The binder covered an exposed strand of the bacterial gamma-butyrobetaine hydroxylase-like N-terminal domain-containing protein, together with the loops and the largely nonpolar surface beside it. The starting design was a 71-residue minibinder whose first strand paired with that target strand through backbone hydrogen bonds. All structures and binding effects described here were computed rather than measured, and they may be mistaken.

Target sequence: MMAKMPIPTDITLHQKSRQLSLSYDAQHFHLSAEYLRVHSPSAEVQGHGPGQDVLQTNKESVAILKIEPVGHYAIKIYFDDGHDSGLFTWDYLYELATQYEHKWQTYLQRLQQAGFQRSTV

Starting binder: QRALAPVAPGSIAKMVRLPFPNLRFLFYLEDENGNRSPEEERAIEEQLREAREENARYLREERERERERER

Modelled complex:
């Protein structure tokens, strides 16, 4: 990795597949809209302290409406379920990208343990 | 920077980092085949012009701050 806080060289929103692709030079990551939505950095999702994050359910069909740059440090992602309060900093995006498999499996386990079953859309 | 309109179904939205030192992104839409409309091509040209002007202003201001620090 080139820097402590990598910044994407390219961001591509694929509306049909509901994916956000992040490129860091030759590294490429593909994050689903659902994954981004359920890990949004907003207080509605993360809560106000350790262990207070709120399990997000029923987000299988969520799509991204638009992406807006915020200063030079983040993007704001507007989801079609009305959620637009999360500022995704470059640090957080890189964390989400590089830990995608682990965070996604952890989320799936949380849903299962809470008795929720994802629908396929 | 350009305010983004909602992404239409079937479009691909791209945000590409420009080589300017003040960290600017170029935003544009493509269809599934990577083609851009003439309207989008014009919007890209305008974004590039705006980015160059902003970068020139940034570099000018950076030089002025350096001169004021020299004493």
């Amino acid at each position: 990795m080139m820097a402590k806080m990598p910044i994407p060289t390219d961001i591509t929103l694929h509306q049909k597949s509901r994916q956000l692709s992040l490129s860091y030079d030759a590294q490429h990551f593909h994050l689903s809209a659902e994954y981004l939505r359920v890990h949004s950095p907003s207080a509605e999702v993360q809560g106000h302290g350790p262990g207070q994050d709120v399990l997000q359910t029923n987000k299988e069909s969520v799509a991204i409406l638009k992406i807006e740059p915020v200063g030079h440090y983040a993007i704001k992602i507007y989801f079609d379920d009305g959620h637009d309060s999360g500022l995704f900093t470059w640090d957080y995006l890189y964390e989400l990208a590089t830990q995608y498999e682990h965070k996604w499996q952890t989320y799936l386990q949380r849903l299962q343990q809470a008795g929720f079953q994802r629908s396929t859309v | 920077q350009r305010a983004l309109a909602p992404v239409a179904p079937g479009s691909i939205a791209k945000m590409v980092r420009l080589p300017f030192p003040n960290l600017r992104f170029l935003f544009y839409l493509e269809d599934e085949n990577g083609n851009r409309s003439p309207e989008e091509e014009r919007a890209i040209e305008e974004q590039l012009r705006e980015a160059r002007e902003e970068n020139a202003r940034y570099l000018r201001e950076e030089r002025e701050r350096e001169r004021e620090r020299e004493r």

Each variant was made from the template, meaning the best design up to that point, and was compared with it. Edits always refer to binder residues.

## Variant 1: Phe25Trp

Phe25, on the binder's second strand, rested against target Trp90 and was changed to tryptophan. Predicted binding was greatly improved, and this variant became the template. Trp25 kept the Trp90 contact and also reached target Ile7 and Pro69, so the larger indole ring probably filled this nonpolar patch more completely. Elsewhere, binder Ser11 and Lys14 gained hydrogen bonds to target Gln15 and Thr12, while binder Leu23 lost its contact with Ile7 and its hydrogen bond to His72.

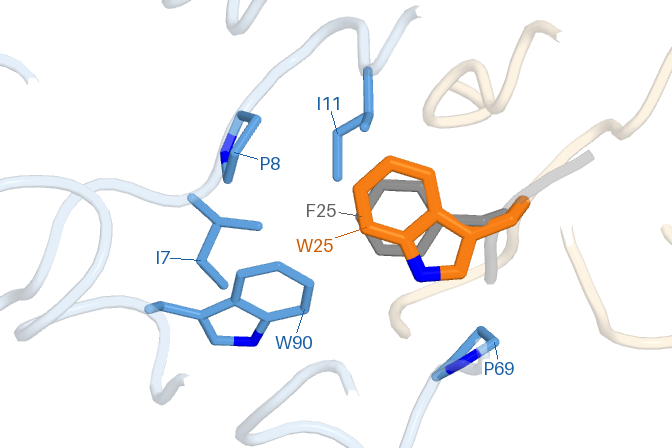
Phe25Trp is shown with the old side chain in gray, the new one in orange, and target Ile7, Pro8, Ile11, Pro69 and Trp90 in blue. Dashes in these pictures mark polar contacts in a single prediction; only those that persist from model to model count as bonds in the text.

## Variant 2: Ile12His + Leu23Tyr

Ile12, on the first strand, only grazed target Thr12, Leu13 and His14, while the loop residue Leu23 lay against target His72 and Trp90. With histidine and tyrosine in their places, predicted affinity was lower. His12 packed against Thr12 and His14 and hydrogen-bonded to the latter, but Tyr23 lost Trp90. Tyrosine may have fitted this corner less well than leucine, although neither edit was tested alone.

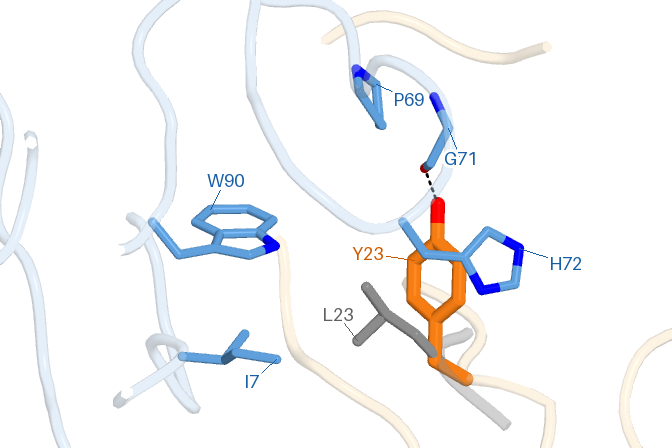
Leu23Tyr is shown among target Ile7, Pro69, His72 and Trp90.

## Variant 3: Trp25Phe + Phe27Met

Trp25, which touched target Ile7, Pro69 and Trp90, went back to phenylalanine, and Phe27, which sat on Pro69, became methionine. The predicted effect was strongly negative. The binder could not be placed reliably on the target. Undoing the favorable tryptophan edit was the likeliest cause, and the methionine's share could not be separated.

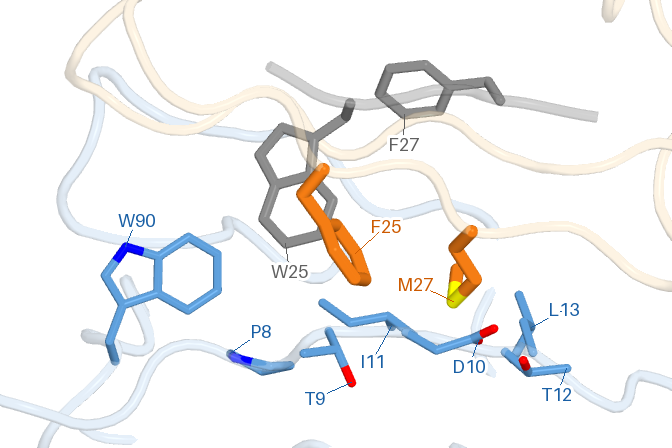
Trp25Phe + Phe27Met is laid onto the earlier design's pose, beside target Pro8 through Leu13 and Trp90.

## Variant 4: Ala13Leu + Trp25Phe

Ala13, whose backbone paired with target Leu13, became leucine, and phenylalanine replaced Trp25 over target Ile7, Pro69 and Trp90. By the model, this variant was much less likely to bind. The new leucine reached target Ile67, but binder Leu4 lost its hold there, and neither Phe25 nor binder Met15 touched Pro69. New hydrogen bonds to target His72 apparently could not make up for the smaller ring.

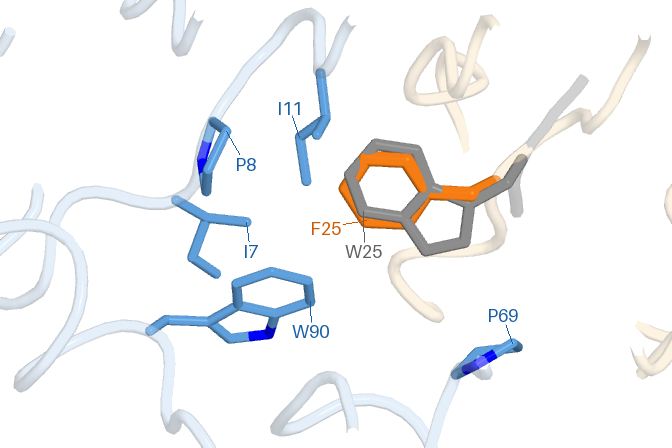
Trp25Phe is shown with target Ile7, Pro8, Ile11, Pro69 and Trp90.

## Variant 5: Leu4Glu + Leu23Phe

Leu4, in the N-terminal loop, met target Ile67 through both packing and a backbone hydrogen bond. It became glutamate, while Leu23, on target His72 and Trp90, became phenylalanine. Predicted binding was reduced. Glu4 sat close to target Glu68, where the like charges probably repelled each other. Phe23 added a contact with target Ile7 as binder Trp25 lost its own, suggesting that the two rings competed for space.

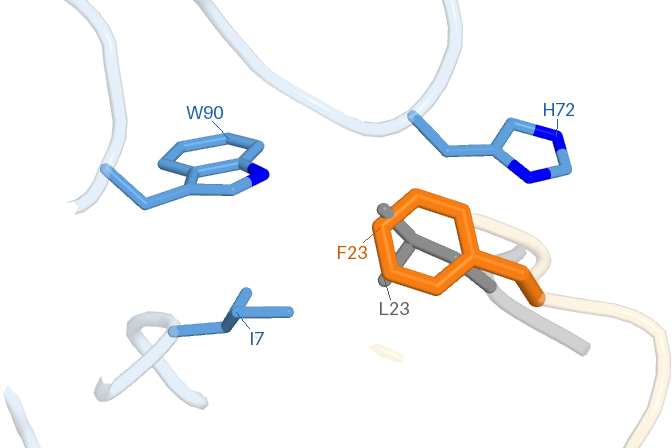
Leu23Phe appears beside target Ile7, His72 and Trp90.

## Variant 6: Ile12Ser + Glu32Trp

Serine replaced Ile12, which brushed target Thr12, Leu13 and His14, and tryptophan replaced Glu32, a loop residue at the fringe of target Lys16. The variant was far inferior by the score, and no dependable binding arrangement emerged. Such faint original contacts did not explain the drop. One possibility is that isoleucine, which favors strand conformations, had helped hold the binder's pairing strand in shape.

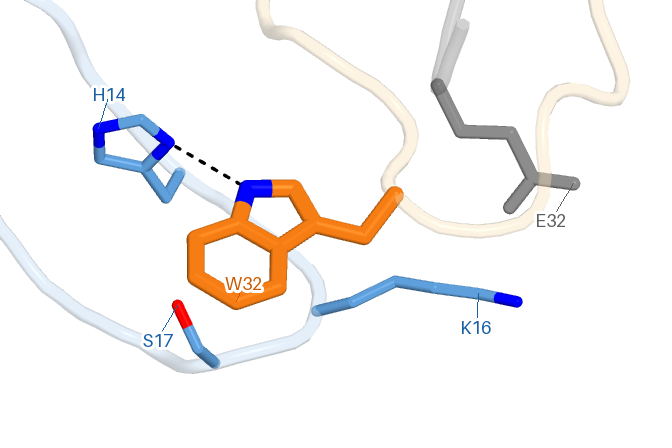
Glu32Trp is drawn with target His14, Lys16 and Ser17.

## Variant 7: Arg2Lys + Leu4Ile

Arg2 lay just within reach of target Pro69, and Leu4 was packed and hydrogen-bonded against target Ile67. Changing them to lysine and isoleucine left predicted binding essentially unchanged, and the template was kept. Ile4 reproduced both interactions with Ile67 and Lys2 stayed peripheral, as might be expected of edits that preserved charge and nonpolar character.

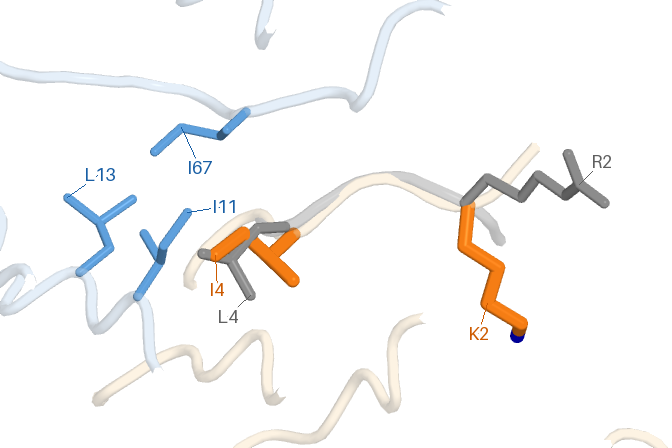
Arg2Lys + Leu4Ile is shown with target Ile11, Leu13 and Ile67.

## Variant 8: Pro6Ile + Ala13Leu

Pro6, a loop residue lying on target Leu13 and Gln15, became isoleucine, and Ala13, backbone-paired with target Leu13, became leucine. The predicted effect was about neutral, so the pair was not adopted. Ile6 packed against target Leu65, and binder Val7 gained contacts with target Leu13, Gln15 and Leu65. However, binder Leu4 left target Ile67, and binder Lys14 lost its salt bridge to target Asp10. The gains and losses may have cancelled.

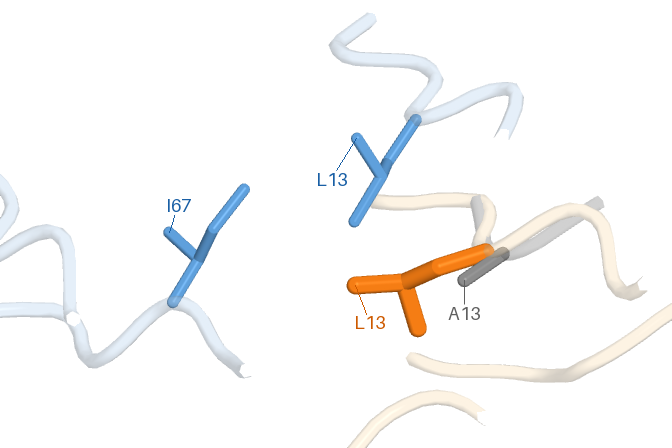
Ala13Leu is shown next to target Leu13 and Ile67.

## Variant 9: Ile12Trp + Arg17Thr

Ile12, in light contact with target Thr12 through His14, became tryptophan. Threonine replaced Arg17, which hydrogen-bonded to the backbone of target Ile7 and both paired with and packed against target Thr9. Predicted affinity was much lower, and the model found no trustworthy placement. Threonine was probably too short to reach Ile7 as arginine had, but the bulky edit at position 12 could also have been responsible.

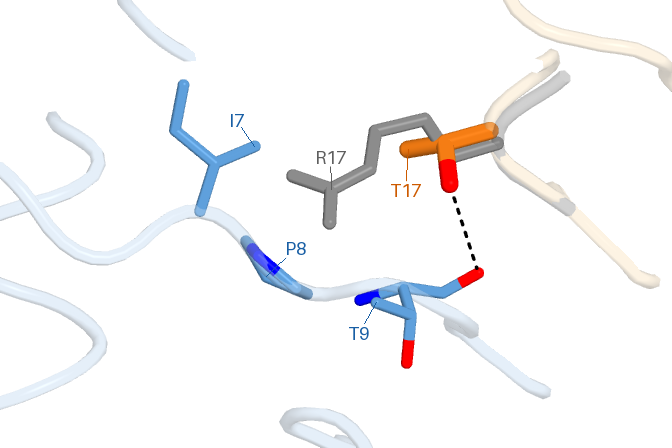
Arg17Thr appears with target Ile7, Pro8 and Thr9.

## Variant 10: Ala8Pro + Ala13Leu

Ala8, a loop residue that skimmed target Gln15, became proline, and Ala13, paired with the backbone of target Leu13, became leucine. Predicted binding was improved, and both edits entered the template. The edited residues' own contacts stayed the same. Binder Val7 gained packing on target Leu13 and a hydrogen bond to Gln15, binder Leu4 traded target Ile67 for a hydrogen bond to Lys66, and the salt bridge to target Asp10 was lost. Since Ala13Leu had been neutral alongside Pro6Ile, the new proline may have helped by stiffening the loop, though it was not tested alone.

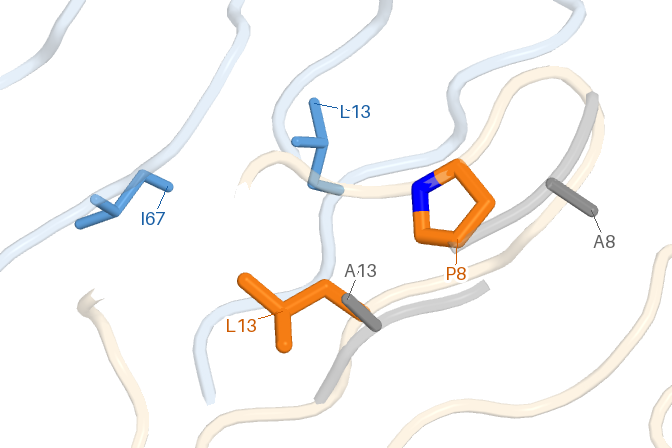
Ala8Pro + Ala13Leu is drawn with target Leu13 and Ile67.

## Variant 11: Arg17Ile + Phe27Asp

Arg17, which engaged target Ile7 and Thr9, became isoleucine, and Phe27, on target Pro69, became aspartate. The model rated this variant less likely to bind. Ile17 kept only the backbone pairing with Thr9, and Asp27 made no lasting contact. Binder Leu23 also lost target Trp90, and binder Trp25 lost Ile7. Removing arginine's hydrogen bond and placing a charge beside a nonpolar patch could both have contributed.

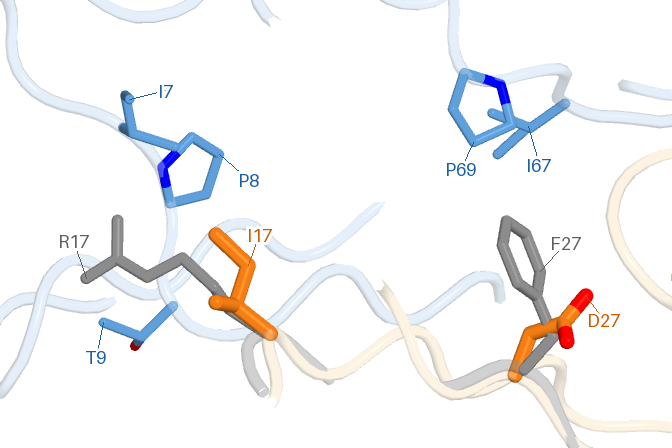
Arg17Ile + Phe27Asp is shown with target Ile7, Pro8, Thr9, Ile67 and Pro69.

## Variant 12: Leu4Ala + Leu13Lys

Alanine replaced Leu4, whose backbone hydrogen-bonded to target Lys66, and lysine replaced binder Leu13, which paired with target Leu13. Predicted binding was sharply reduced. Lys13 kept the pairing, lay along target Leu13 and Gln15, and hydrogen-bonded to the backbone of Leu65. Yet Ala4 had no stable contact, and binder Val7 lost its grip on target Leu13 and Gln15. The lysine may have displaced the loop while bringing a charge into nonpolar surroundings.

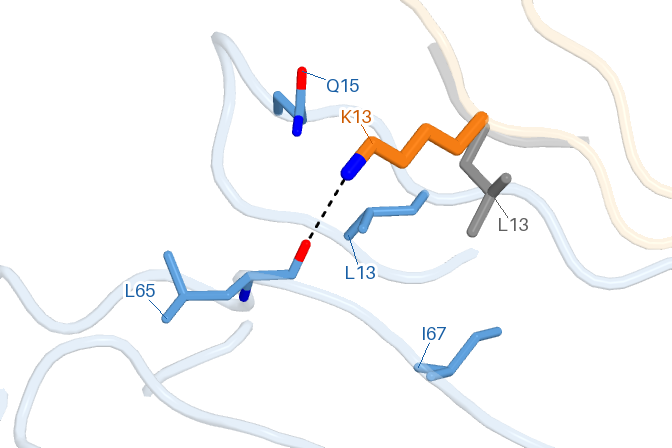
Leu13Lys is shown among target Leu13, Gln15, Leu65 and Ile67.

## Variant 13: Met15His + Trp25Leu

Met15 paired with target Ile11 and packed against both it and Ile67, while Trp25 spanned target Ile7, Pro8, Ile11, Pro69 and Trp90. Changing them to histidine and leucine had a large negative predicted effect. No reliable complex was obtained. A more polar residue at one position and a smaller one at the other probably undermined the nonpolar center of the interface.

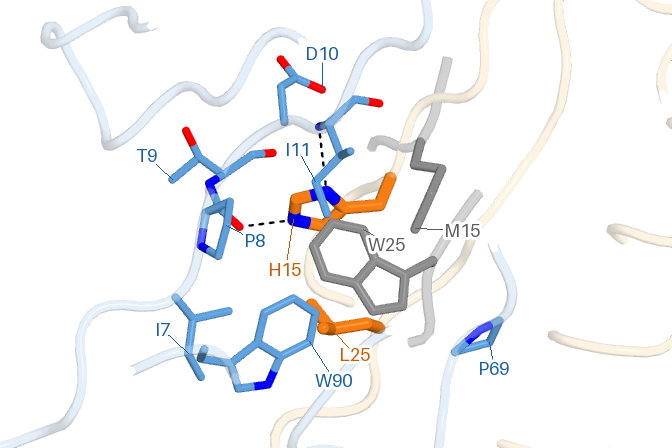
Met15His + Trp25Leu appears with target Ile7 through Ile11, Pro69 and Trp90.

## Variant 14: Pro6Trp

Pro6, by now only glancing off target Leu65 and Lys66, became tryptophan. Predicted affinity stayed about level, and the edit was not kept. Trp6 packed against both residues, binder Val7 against Leu65, and binder Leu13 against target Ile67. The added contacts did not explain the flat result, unless losing proline's rigidity offset them.

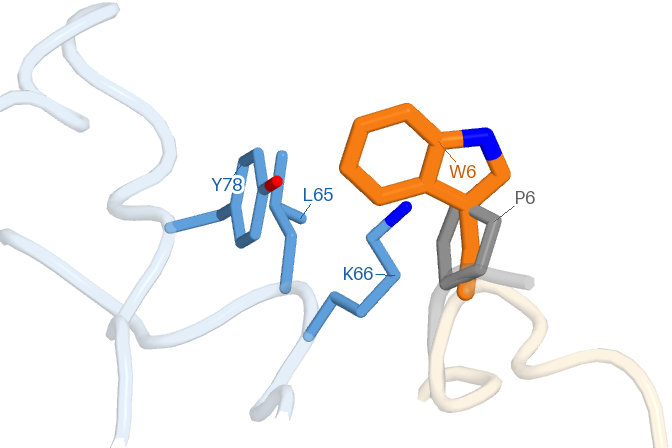
Pro6Trp is drawn beside target Leu65, Lys66 and Tyr78.

## Variant 15: Asn22Asp

Asn22, a loop residue in marginal contact with target His72, became aspartate. The variant was comparable by the score, and the template stood. Asp22 formed a hydrogen bond to His72, but such a bond at the rim of an interface may do little more than replace one to water.

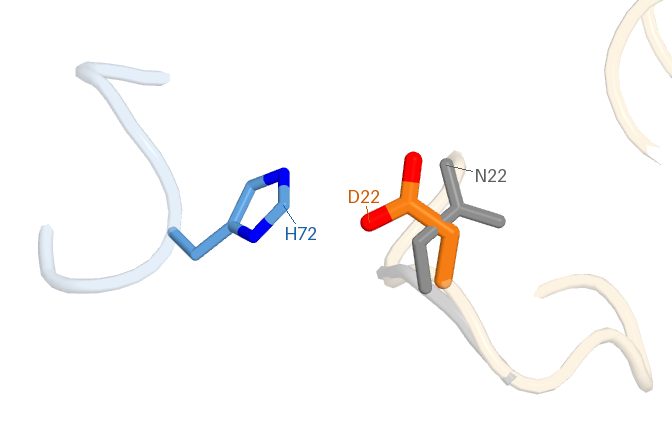
Asn22Asp is shown with target His72.

## Variant 16: Pro8His + Trp25Leu

Binder Pro8, which scarcely met target Gln15, became histidine, and leucine replaced Trp25 on target Ile7, Pro8, Ile11, Pro69 and Trp90. The variant was far less likely to bind, by the model, and its position on the target was uncertain. The histidine may have contributed, but every variant that removed Trp25 had fallen steeply, which suggested that this patch needed the broad indole ring.

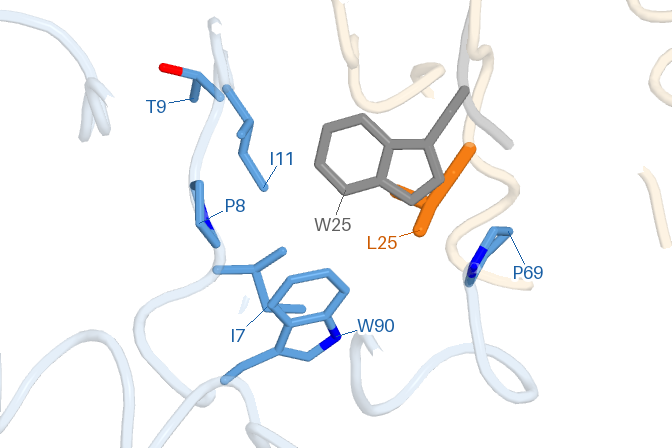
Trp25Leu is shown among target Ile7, Pro8, Ile11, Pro69 and Trp90.

## Variant 17: Ala3Val + Leu4Phe

Ala3, loosely touching target Lys66 and Ile67, became valine, and Leu4, hydrogen-bonded through its backbone to Lys66, became phenylalanine. Predicted binding was about unchanged, and neither edit was retained. Phe4 kept the bond and added packing on target Glu68 and Pro69, while Val3 made no persistent contact. Packing so near the chain end may have been too mobile to count for much.

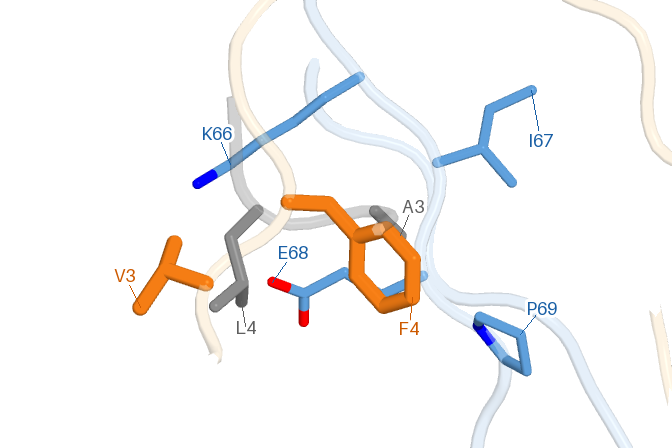
Ala3Val + Leu4Phe appears with target Lys66, Ile67, Glu68 and Pro69.

## Variant 18: Asn22Pro + Phe27Met

Asn22, at the edge of target His72, became proline, and Phe27, on target Pro69, became methionine. Predicted affinity was higher, and this variant became the template. Both new residues kept their predecessors' contacts. Binder Leu13 now packed against target Leu13 and Ile67, and binder Met15 reached Pro69, although binder Leu4 lost its bond to target Lys66. The flexible methionine may have let the strands settle closer, or the proline may have steadied its loop; the two edits were not separated.

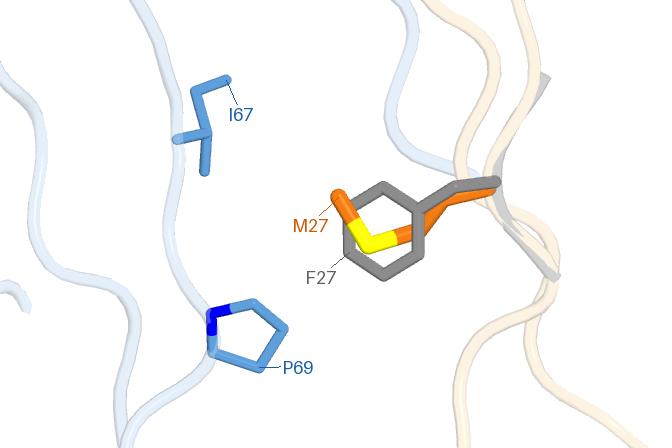
Phe27Met is drawn with target Ile67 and Pro69.

## Variant 19: Val16Arg

Val16, on the first strand, made only slight contact with target Thr9 and Asp10 and was changed to arginine. The predicted effect was roughly neutral, so valine stayed. Arg16 formed a salt bridge with Asp10, but exposure to water and the cost of ordering a long side chain probably left little net gain.

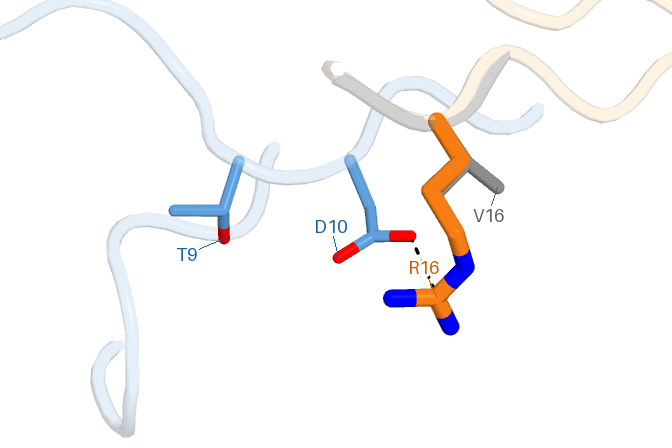
Val16Arg is shown beside target Thr9 and Asp10.

## The resulting design

The best design overall was variant 18, which carried Ala8Pro + Ala13Leu + Asn22Pro + Phe25Trp + Phe27Met. Its predicted binding was greatly improved over the start, and its interface was modelled with confidence.

Final binder: QRALAPVPPGSILKMVRLPFPPLRWLMYLEDENGNRSPEEERAIEEQLREAREENARYLREERERERERER

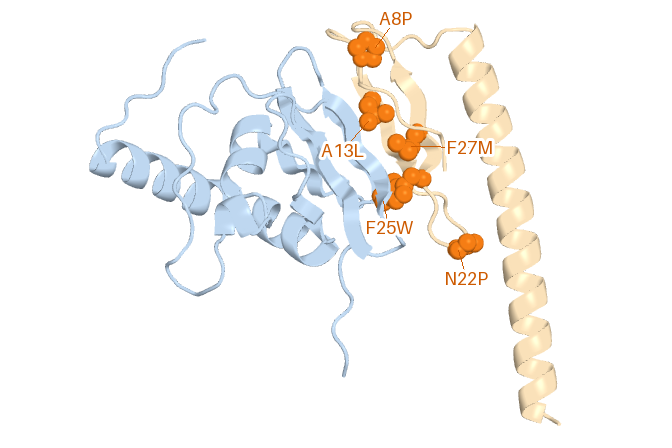
The whole final complex is shown with the target in pale blue, the binder in pale orange, and side chains that differ from the start as orange spheres.

## What the predictions favored

The predictions favored a binder that paired along the target's exposed strand, with the backbones of binder Ser11, Leu13, Met15 and Arg17 bonded to target Gln15, Leu13, Ile11 and Thr9, respectively. The clearest side-chain preference was for tryptophan at binder position 25, covering target Ile7, Pro8, Ile11, Pro69 and Trp90. It was the only gain traced to a single edit.

The other preferences rested on paired edits and were less certain. Nonpolar side chains suited the surrounding surface: binder Leu13 on target Leu13 and Ile67, Met15 on target Ile11, Ile67 and Pro69, Leu23 on target His72 and Trp90, and Met27 on target Pro69, provided Trp25 was present. The favored binder also kept a strand-forming isoleucine at 12, an arginine at 17 that reached the backbone of target Ile7, and Val7 against target Leu13 and Gln15, with prolines at loop positions 8 and 22.

The predictions argued against shrinking position 25, placing charged or polar residues at 13, 15 or 27, putting an aromatic ring at 23, or bringing an acidic residue near target Glu68. Extra bulk in the N-terminal loop and new polar contacts with target Asp10 or His72 were tolerated but brought no clear predicted gain.